Scientist: What is the target?

Colleague: A MerR family transcriptional regulator from Actinomycetes, possibly just one domain of it. The site is mostly helical, with some loop residues.

Scientist: The target sequence is: MSGRPEGLSIGQVARRTGLSVHTLRFYEREGVLLSAPARRAGRQRVYGEDDVAWLRLCVVLRASGMPLPEIRRYTELAREGEGTEGARLALLRDHEARVTDQMAELTRCLDLIRYKVAVYEDLTAAATGAPGHGCGGAPGAVDPAPHGAGPAGGTGGPGAE

The starting nanobody, numbered sequentially, is: QVQLVESGGGLVQAGGSLRLSCAASGRKVRSLAYGWFRQAQGKEREFVATIIPILGDTYYTNSVKGRFTISRDDATNTVYLQMNSLKPEDTAIYYCAAALGDRGFLVTRPDGYNYWGQGTQVTVSS

The two are predicted to dock like this:
């Protein structure tokens, strides 16, 4: 009685979590909410701070690519409570490995992007005529060996760009 | 473990301010969720505020929203509760608490917290 005055509306929870009301209702139907909804279906749900905290965790799990069925399983284990810590850890370890693999792949992609940025920084600096700027044209950037260095020397071998 | 030591309590006039501190020491204090709870004479320990690690999310009981601010300083491993516009109803022993487990459904419940301080008295006179 004391300590639970009015709580939060679904609109307030949506604002607090960054979720749309549609997504919140979807999560409710999919069993991702901390509270079981059965007896309060059709009635306005009253949410508490524990619900907001739980949902913010779920937002992170979804944003990092955790499949909805795994989040549902995690939620079920959390509702069961004491004794399910090992099962919850196993789910999180599987997801940690997935996120770690994703980070490694993004790092490889970023390395390529950084290389291309450097190339175009050098090309645009060379286009402005700034002396002393190294082009991203390391040996081999365009035509590392003039193709006309062969037998004829001078035909068919204009530099590629 | 984790040891929690509160300070900053005292007597203050209604409308005044106090800042409580909770110094945390021990293993991996930066990865813990921290909360403040309070217990008025003759009542159960009630949730006041929580700060979650990594995301930095904060949660408050309705009666203190807009008046109290929980924060943490990772460099000093200290958690603060800034209490403004104090009311006689805020009179209680204030406890710092810390949790290792999944914090989502336990933010407001004392049984979700693994470590507790000794408490510091806050008395707000009218």
């Amino acid at each position: 009685m004391s300590g639970r005055p009015e709580g939060l509306s679904i609109g307030q929870v949506a604002r607090r979590t960054g979720l749309s009301v549609h997504t919140l209702r979807f999560y409710e139907r999919e069993g991702v909410l901390l509270s079981a909804p059965a007896r309060r279906a059709g009635r306005q749900r009253v949410y508490g701070e524990d619900d907001v905290a739980w949902l913010r965790l779920c937002v992170v799990l979804r944003a990092s690519g955790m499949p909805l069925p795994e989040i549902r399983r995690y939620t079920e284990l959390a509702r069961e409570g004491e004794g399910t810590e090992g099962a919850r850890l196993a789910l999180l370890r599987d997801h940690e490995a997935r996120v770690t693999d994703q980070m490694a792949e993004l790092t490889r992609c970023l390395d390529l992007i950084r290389y291309k940025v450097a190339v175009y920084e050098d090309l645009t600096a060379a286009a402005t005529g700034a002396p002393g700027h190294g082009c991203g044209g390391a040996p081999g950037a365009v035509d590392p060996a003039p193709h006309g260095a062969g037998p004829a020397g001078g035909t068919g071998g204009p530099g590629a760009e | 473990q984790v040891q929690l030591v509160e300070s900053g309590g005292g007597l203050v006039q209604a409308g005044g301010s106090l800042r409580l501190s909770c110094a945390a020491s021990g293993r991996k204090v930066r990865s813990l969720a921290y909360g403040w709870f309070r217990q008025a004479q003759g009542k159960e320990r009630e949730f006041v505020a929580t700060i979650i690690p990594i995301l930095g999310d904060t949660y408050y009981t309705n009666s203190v929203k807009g008046r109290f601010t929980i924060s943490r300083d990772d460099a000093t491993n200290t958690v603060y509760l800034q209490m403004n516009s104090l009311k006689p109803e805020d009179t209680a022993i204030y406890y710092c608490a810390a949790a290792l487990g999944d914090r989502g459904f336990l933010v407001t419940r004392p049984d979700g917290y693994n470590y507790w301080g000794q408490g510091t008295q806050v008395t707000v006179s009218s």

What are the answers based on?

Colleague: All structures and binding outcomes here are computed, not measured. Each mutant is compared with the working design, the best so far.

Scientist: Which way does affinity move with G to F at position 104 and N to D at 114, in the binder's CDR3?

Colleague: Upward, in the prediction, so both stay. Neither new residue holds a steady contact. The binder's V107 gains packing on target A53, while its D102 loses a hydrogen bond to target Y74. The contacts don't explain the gain.

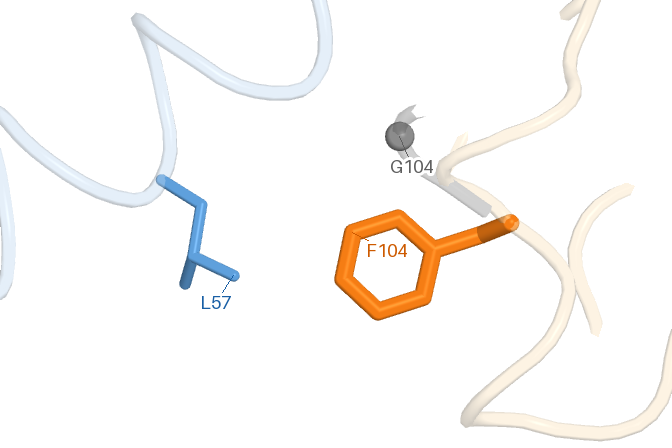
G to F at 104 near target L57, the old binder laid onto the new pose, with old side chains gray, new orange and target residues blue. The close-ups each come from a single predicted structure, whose polar contacts are dashed; the text goes by what most predictions agree on, which may be fewer bonds.

Scientist: Would I to A at 54 in CDR2, with D to S at 111 in CDR3, outcompete the working design?

Colleague: No, it is predicted to lose. Neither position steadily touches the target, before or after. Binder V107 loses packing on target E49, so the effect may be indirect.

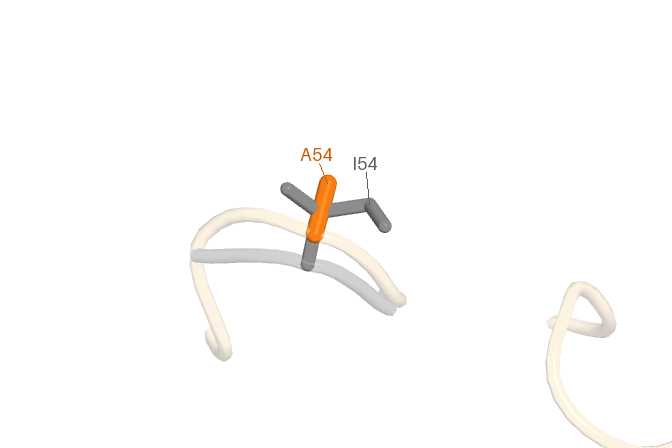
I to A at 54, with no target residue close enough to draw.

Scientist: How do L to F at 55 in CDR2 and D to G at 102 affect the favourability of binding?

Colleague: It is predicted to go down. F55 rests against target V60, which leucine only grazed. Glycine removes an acid near target E85 and makes a backbone hydrogen bond to target R88. Both look helpful, but the pose shifts, and neither substitution can be blamed separately.

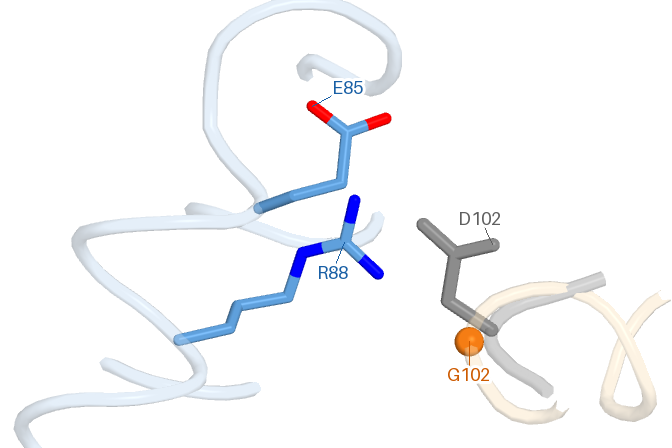
D to G at 102, with target E85 and R88.

Scientist: Does D to Q at 57 in CDR2, with L to F at 106 in CDR3, bind more tightly?

Colleague: No, far less tightly in the prediction, with no reliable placement. D57 forms a salt bridge with target R56, which neutral glutamine cannot do. That may matter, though L106, which brushes target D50, also grows bulkier.

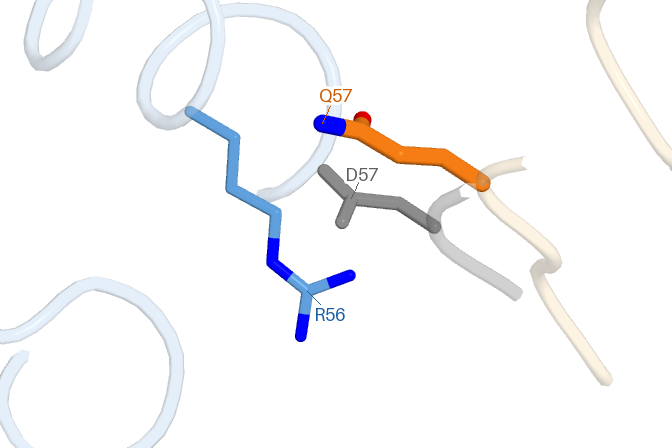
D to Q at 57, with target R56.

Scientist: Weaker or stronger with D to Y at 57 and Y to L at 59?

Colleague: Predicted much weaker, with the pose uncertain. The charge facing target R56 goes again, as does the CDR2 ring lying against target V52 and A53. Leucine is hydrophobic but may not cover the same surface.

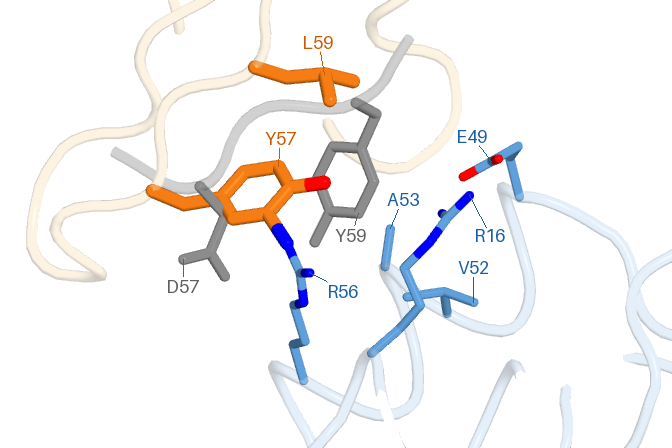
D to Y at 57 and Y to L at 59, with target R16, E49, V52, A53 and R56.

Scientist: Where does affinity go with T to Y at 108 and R to H at 109, in CDR3?

Colleague: Sharply downward in the prediction, and no clear complex emerges. T108 hydrogen-bonds to target D50 through both backbone and side chain, while R109 only skims it. Tyrosine probably holds its hydroxyl too far out to substitute.

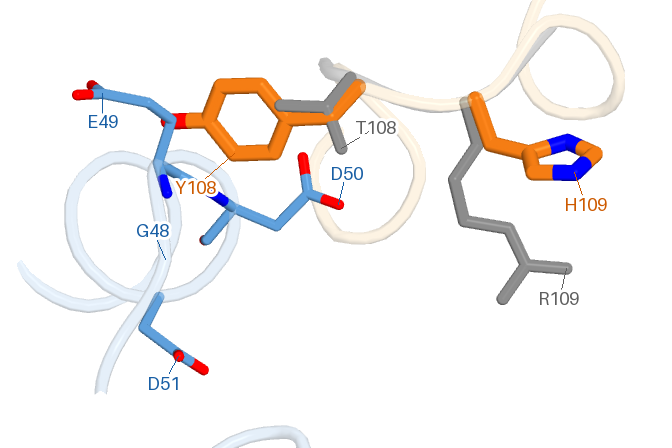
T to Y at 108 and R to H at 109, laid onto the earlier pose, with target G48, E49, D50 and D51.

Scientist: Would L to N at 106 outcompete the working design?

Colleague: Plausibly not; they are predicted to be evenly matched, and leucine stays. Either side chain only grazes target D50, which may explain the tolerance.

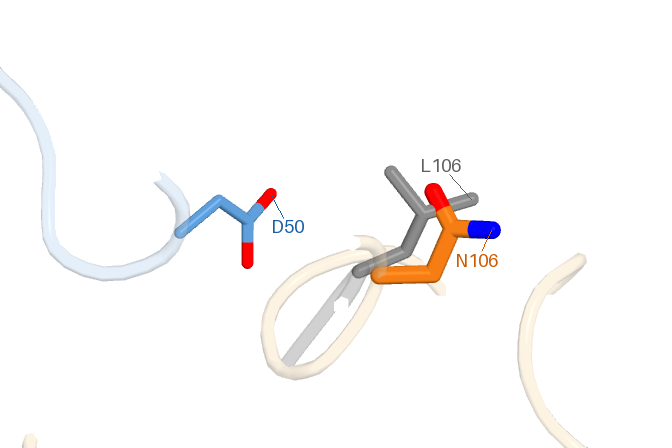
L to N at 106, with target D50.

Scientist: How is favourability affected by S to I at 31 in CDR1 and T to S at 108?

Colleague: Predicted binding becomes more favourable, and both carry forward. Position 31 has no steady contact either way. Serine gives up threonine's packing on target E49 and D50 but keeps the hydrogen bonds to D50, suggesting the hydroxyl matters more than the methyl. Binder F104 now lies against target L34 and A78, while binder F105 loses packing on target L34 and W54.

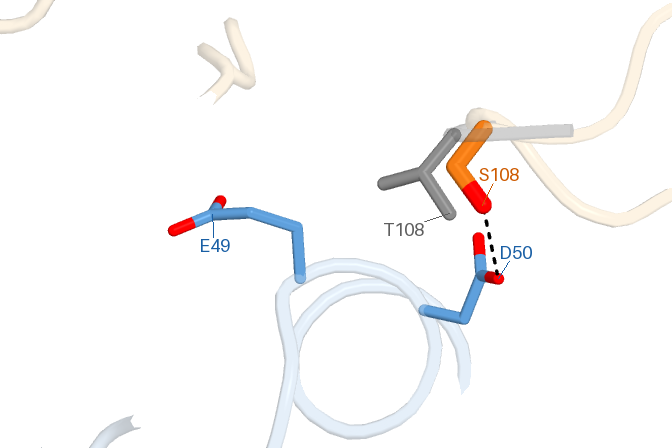
T to S at 108, with target E49 and D50.

Scientist: Is binding tighter with Y to L at 59, D to E at 102 and S to E at 108?

Colleague: No, it is predicted to be far looser, with no trustworthy pose. The ring against target E49, V52 and A53 goes, the acid near target E85 lengthens, and a negative charge replaces the hydroxyl bonded to target D50. Repulsion is plausible, but the causes can't be separated.

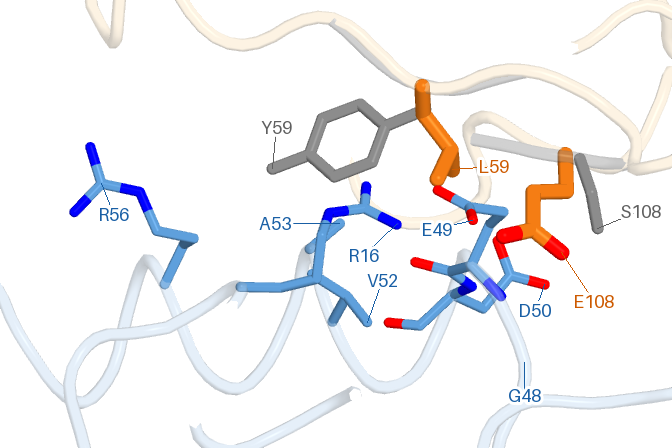
Y to L at 59 and S to E at 108, laid onto the earlier pose, with target residues including E49, D50, V52 and A53.

Scientist: Weaker or stronger with F back to G at 104?

Colleague: Predicted stronger, so glycine is kept. The ring's packing on target L34, W54 and A78 vanishes, but binder D102 settles against target W54 and regains its hydrogen bond to Y74. Binder N62 also bonds to target E6. In this background, glycine may let the loop seat better.

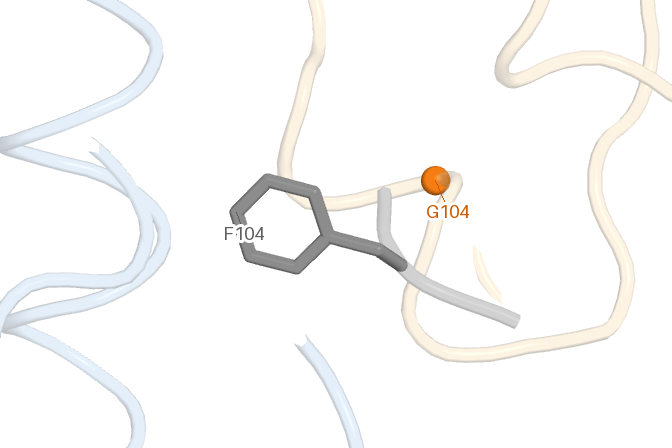
F to G at 104, the old binder laid onto the new pose, with no target residue close enough to draw.

Scientist: Which way does affinity move with R to N at 30 in CDR1 and F to Y at 105 in CDR3?

Colleague: Steeply downward, as modelled. Position 30 has no steady contact, and either ring at 105 packs against target A53, W54 and L57. However, binder D102 loses packing on target W54 and Y74, and binder N62 loses its bond to target E6.

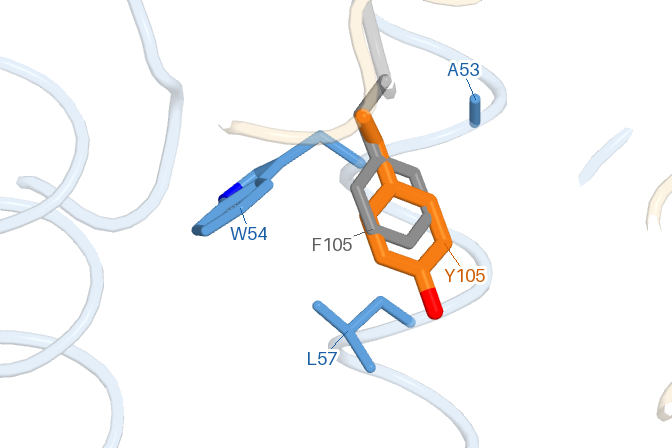
F to Y at 105, with target A53, W54 and L57.

Scientist: Would D to R at 57 with F to H at 105 outcompete the working design?

Colleague: No, it is predicted to lose badly, without a dependable pose. Arginine sets a positive charge against target R56, and histidine offers the hydrophobic patch a smaller, more polar ring. Either could hurt.

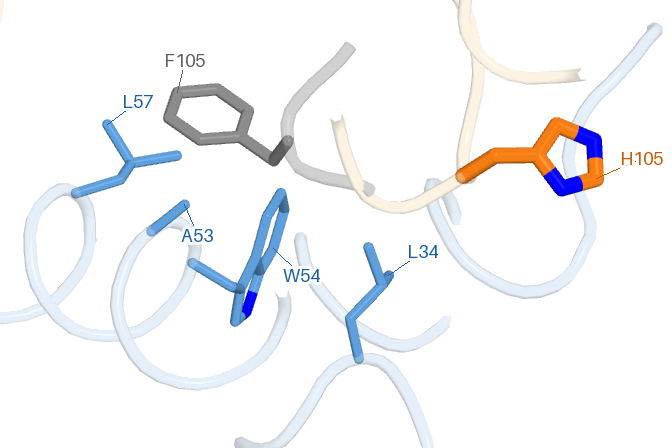
F to H at 105, laid onto the earlier pose, with target L34, A53, W54 and L57.

Scientist: What happens to favourability with L to K at 55, D to P at 57 and R to Y at 109?

Colleague: It plunges in the prediction, leaving the placement unresolved. L55 and R109 touch the target only lightly. Proline removes the salt bridge and constrains the backbone, while lysine adds positive charge near target R56, which may compound the loss.

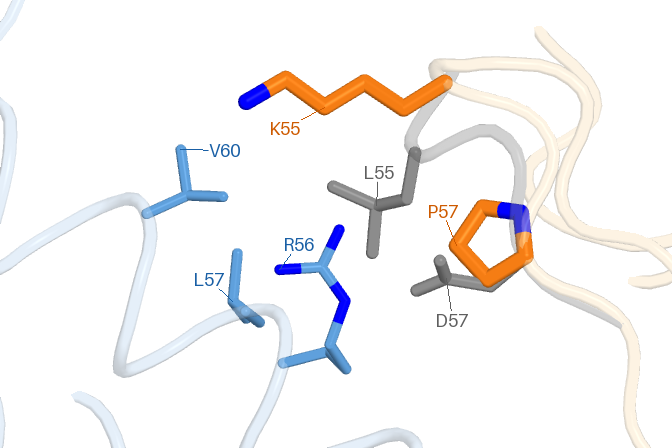
L to K at 55 and D to P at 57, laid onto the earlier pose, with target R56, L57 and V60.

Scientist: Does F to Y at 105 alone bind more tightly?

Colleague: No, less tightly by prediction. The ring keeps target A53, W54 and L57, but binder D102 loses its packing on target W54 and Y74 and its hydrogen bond to Y74. The added hydroxyl may disturb the loop in this background.

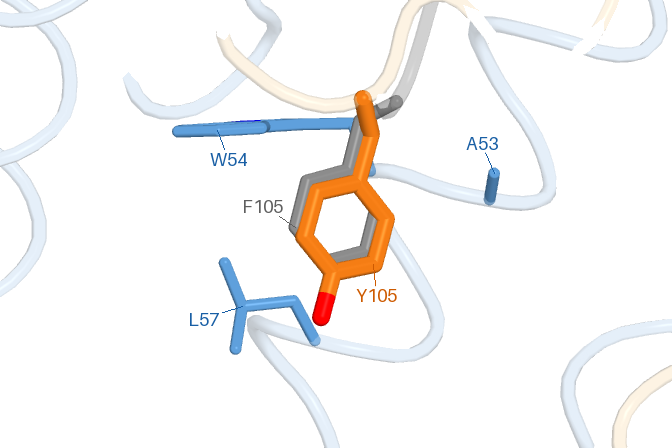
F to Y at 105, with target A53, W54 and L57.

Scientist: Weaker or stronger with T to H at 58 in CDR2 and V to A at 107?

Colleague: Predicted far weaker, with no convincing pose. T58 just brushes target R16, whereas V107 packs against target E49 and bonds to D50 through its backbone. Alanine keeps that backbone, so lost packing or the bulkier histidine may be responsible.

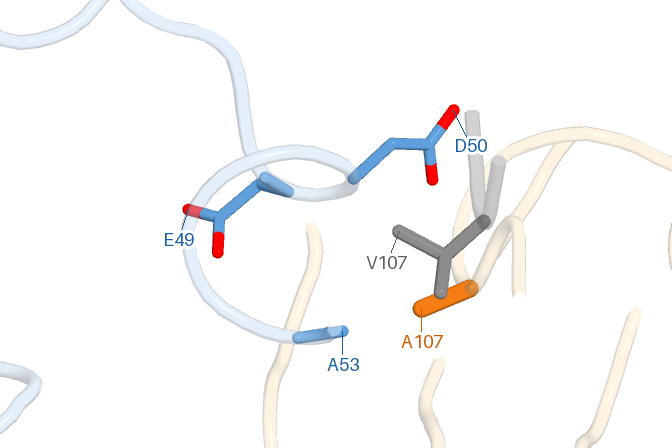
V to A at 107, with target E49, D50 and A53.

Scientist: Where does affinity go with F to Y at 105, G to A at 112 and Y to H at 113, all in CDR3?

Colleague: Upward in the prediction, and all are kept. Y105 covers the same patch, and now binder D102 retains its contacts. Positions 112 and 113 have no steady target contact. Since tyrosine alone fares worse, one or both may help by shaping the loop.

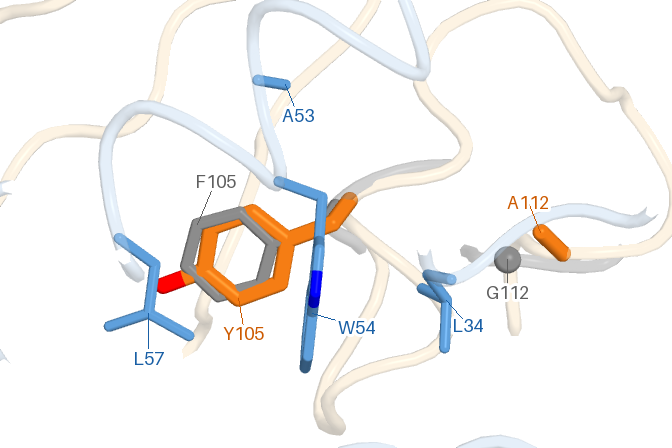
F to Y at 105 and G to A at 112, with target L34, A53, W54 and L57.

Scientist: Would L to T at 106 with V to T at 107 outcompete the working design?

Colleague: No, it is predicted to fall far behind, with its position in doubt. L106 now packs against target L34 and D50, and V107 against E49. Threonine makes both more polar, probably weakening that packing.

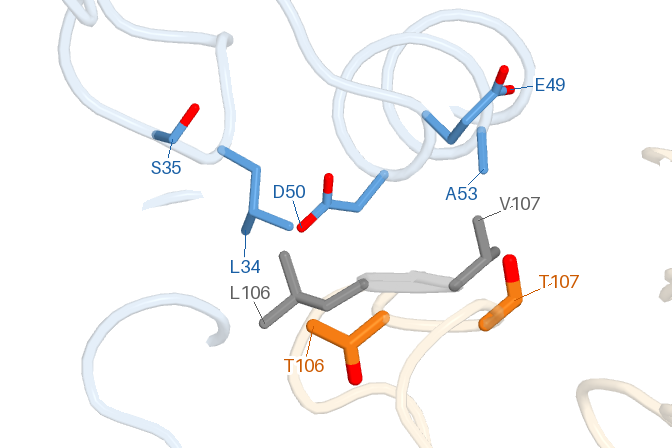
L to T at 106 and V to T at 107, with target L34, S35, E49, D50 and A53.

Scientist: Which design is best overall?

Colleague: The working design, with I31, Y105, S108, A112, H113 and D114. It has a confidently modelled interface and far better predicted binding than the start.

Its sequence is: QVQLVESGGGLVQAGGSLRLSCAASGRKVRILAYGWFRQAQGKEREFVATIIPILGDTYYTNSVKGRFTISRDDATNTVYLQMNSLKPEDTAIYYCAAALGDRGYLVSRPDAHDYWGQGTQVTVSS

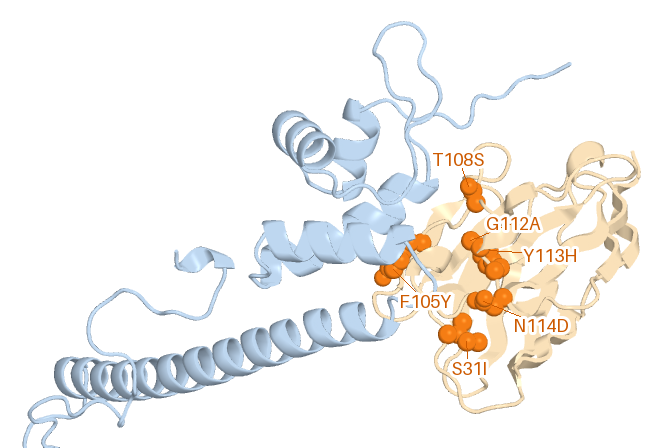
The final complex, target pale blue and binder pale orange, with side chains that differ from the start as orange spheres.

Scientist: So what does this target want from a binder?

Colleague: In CDR3, the predictions favor aspartate at 102, pairing with target R88 and hydrogen-bonding to Y74, with glycine at 104. An aromatic ring at 105 covers target A53, W54 and L57, though tyrosine wins only alongside A112 and H113. Hydrophobic residues at 106 and 107 meet target L34 and E49, and a small hydroxyl at 108 bonds to target D50.

In CDR2, they favor an acid at 57 facing target R56 and tyrosine at 59 over target V52 and A53. The binder's framework adds F47 packing and a K65 salt bridge, both with target E49.

They disfavor losing the acid at 57, bulk or negative charge at 108, and a smaller or polar residue at 107, though each of those warnings comes from mutants with several substitutions.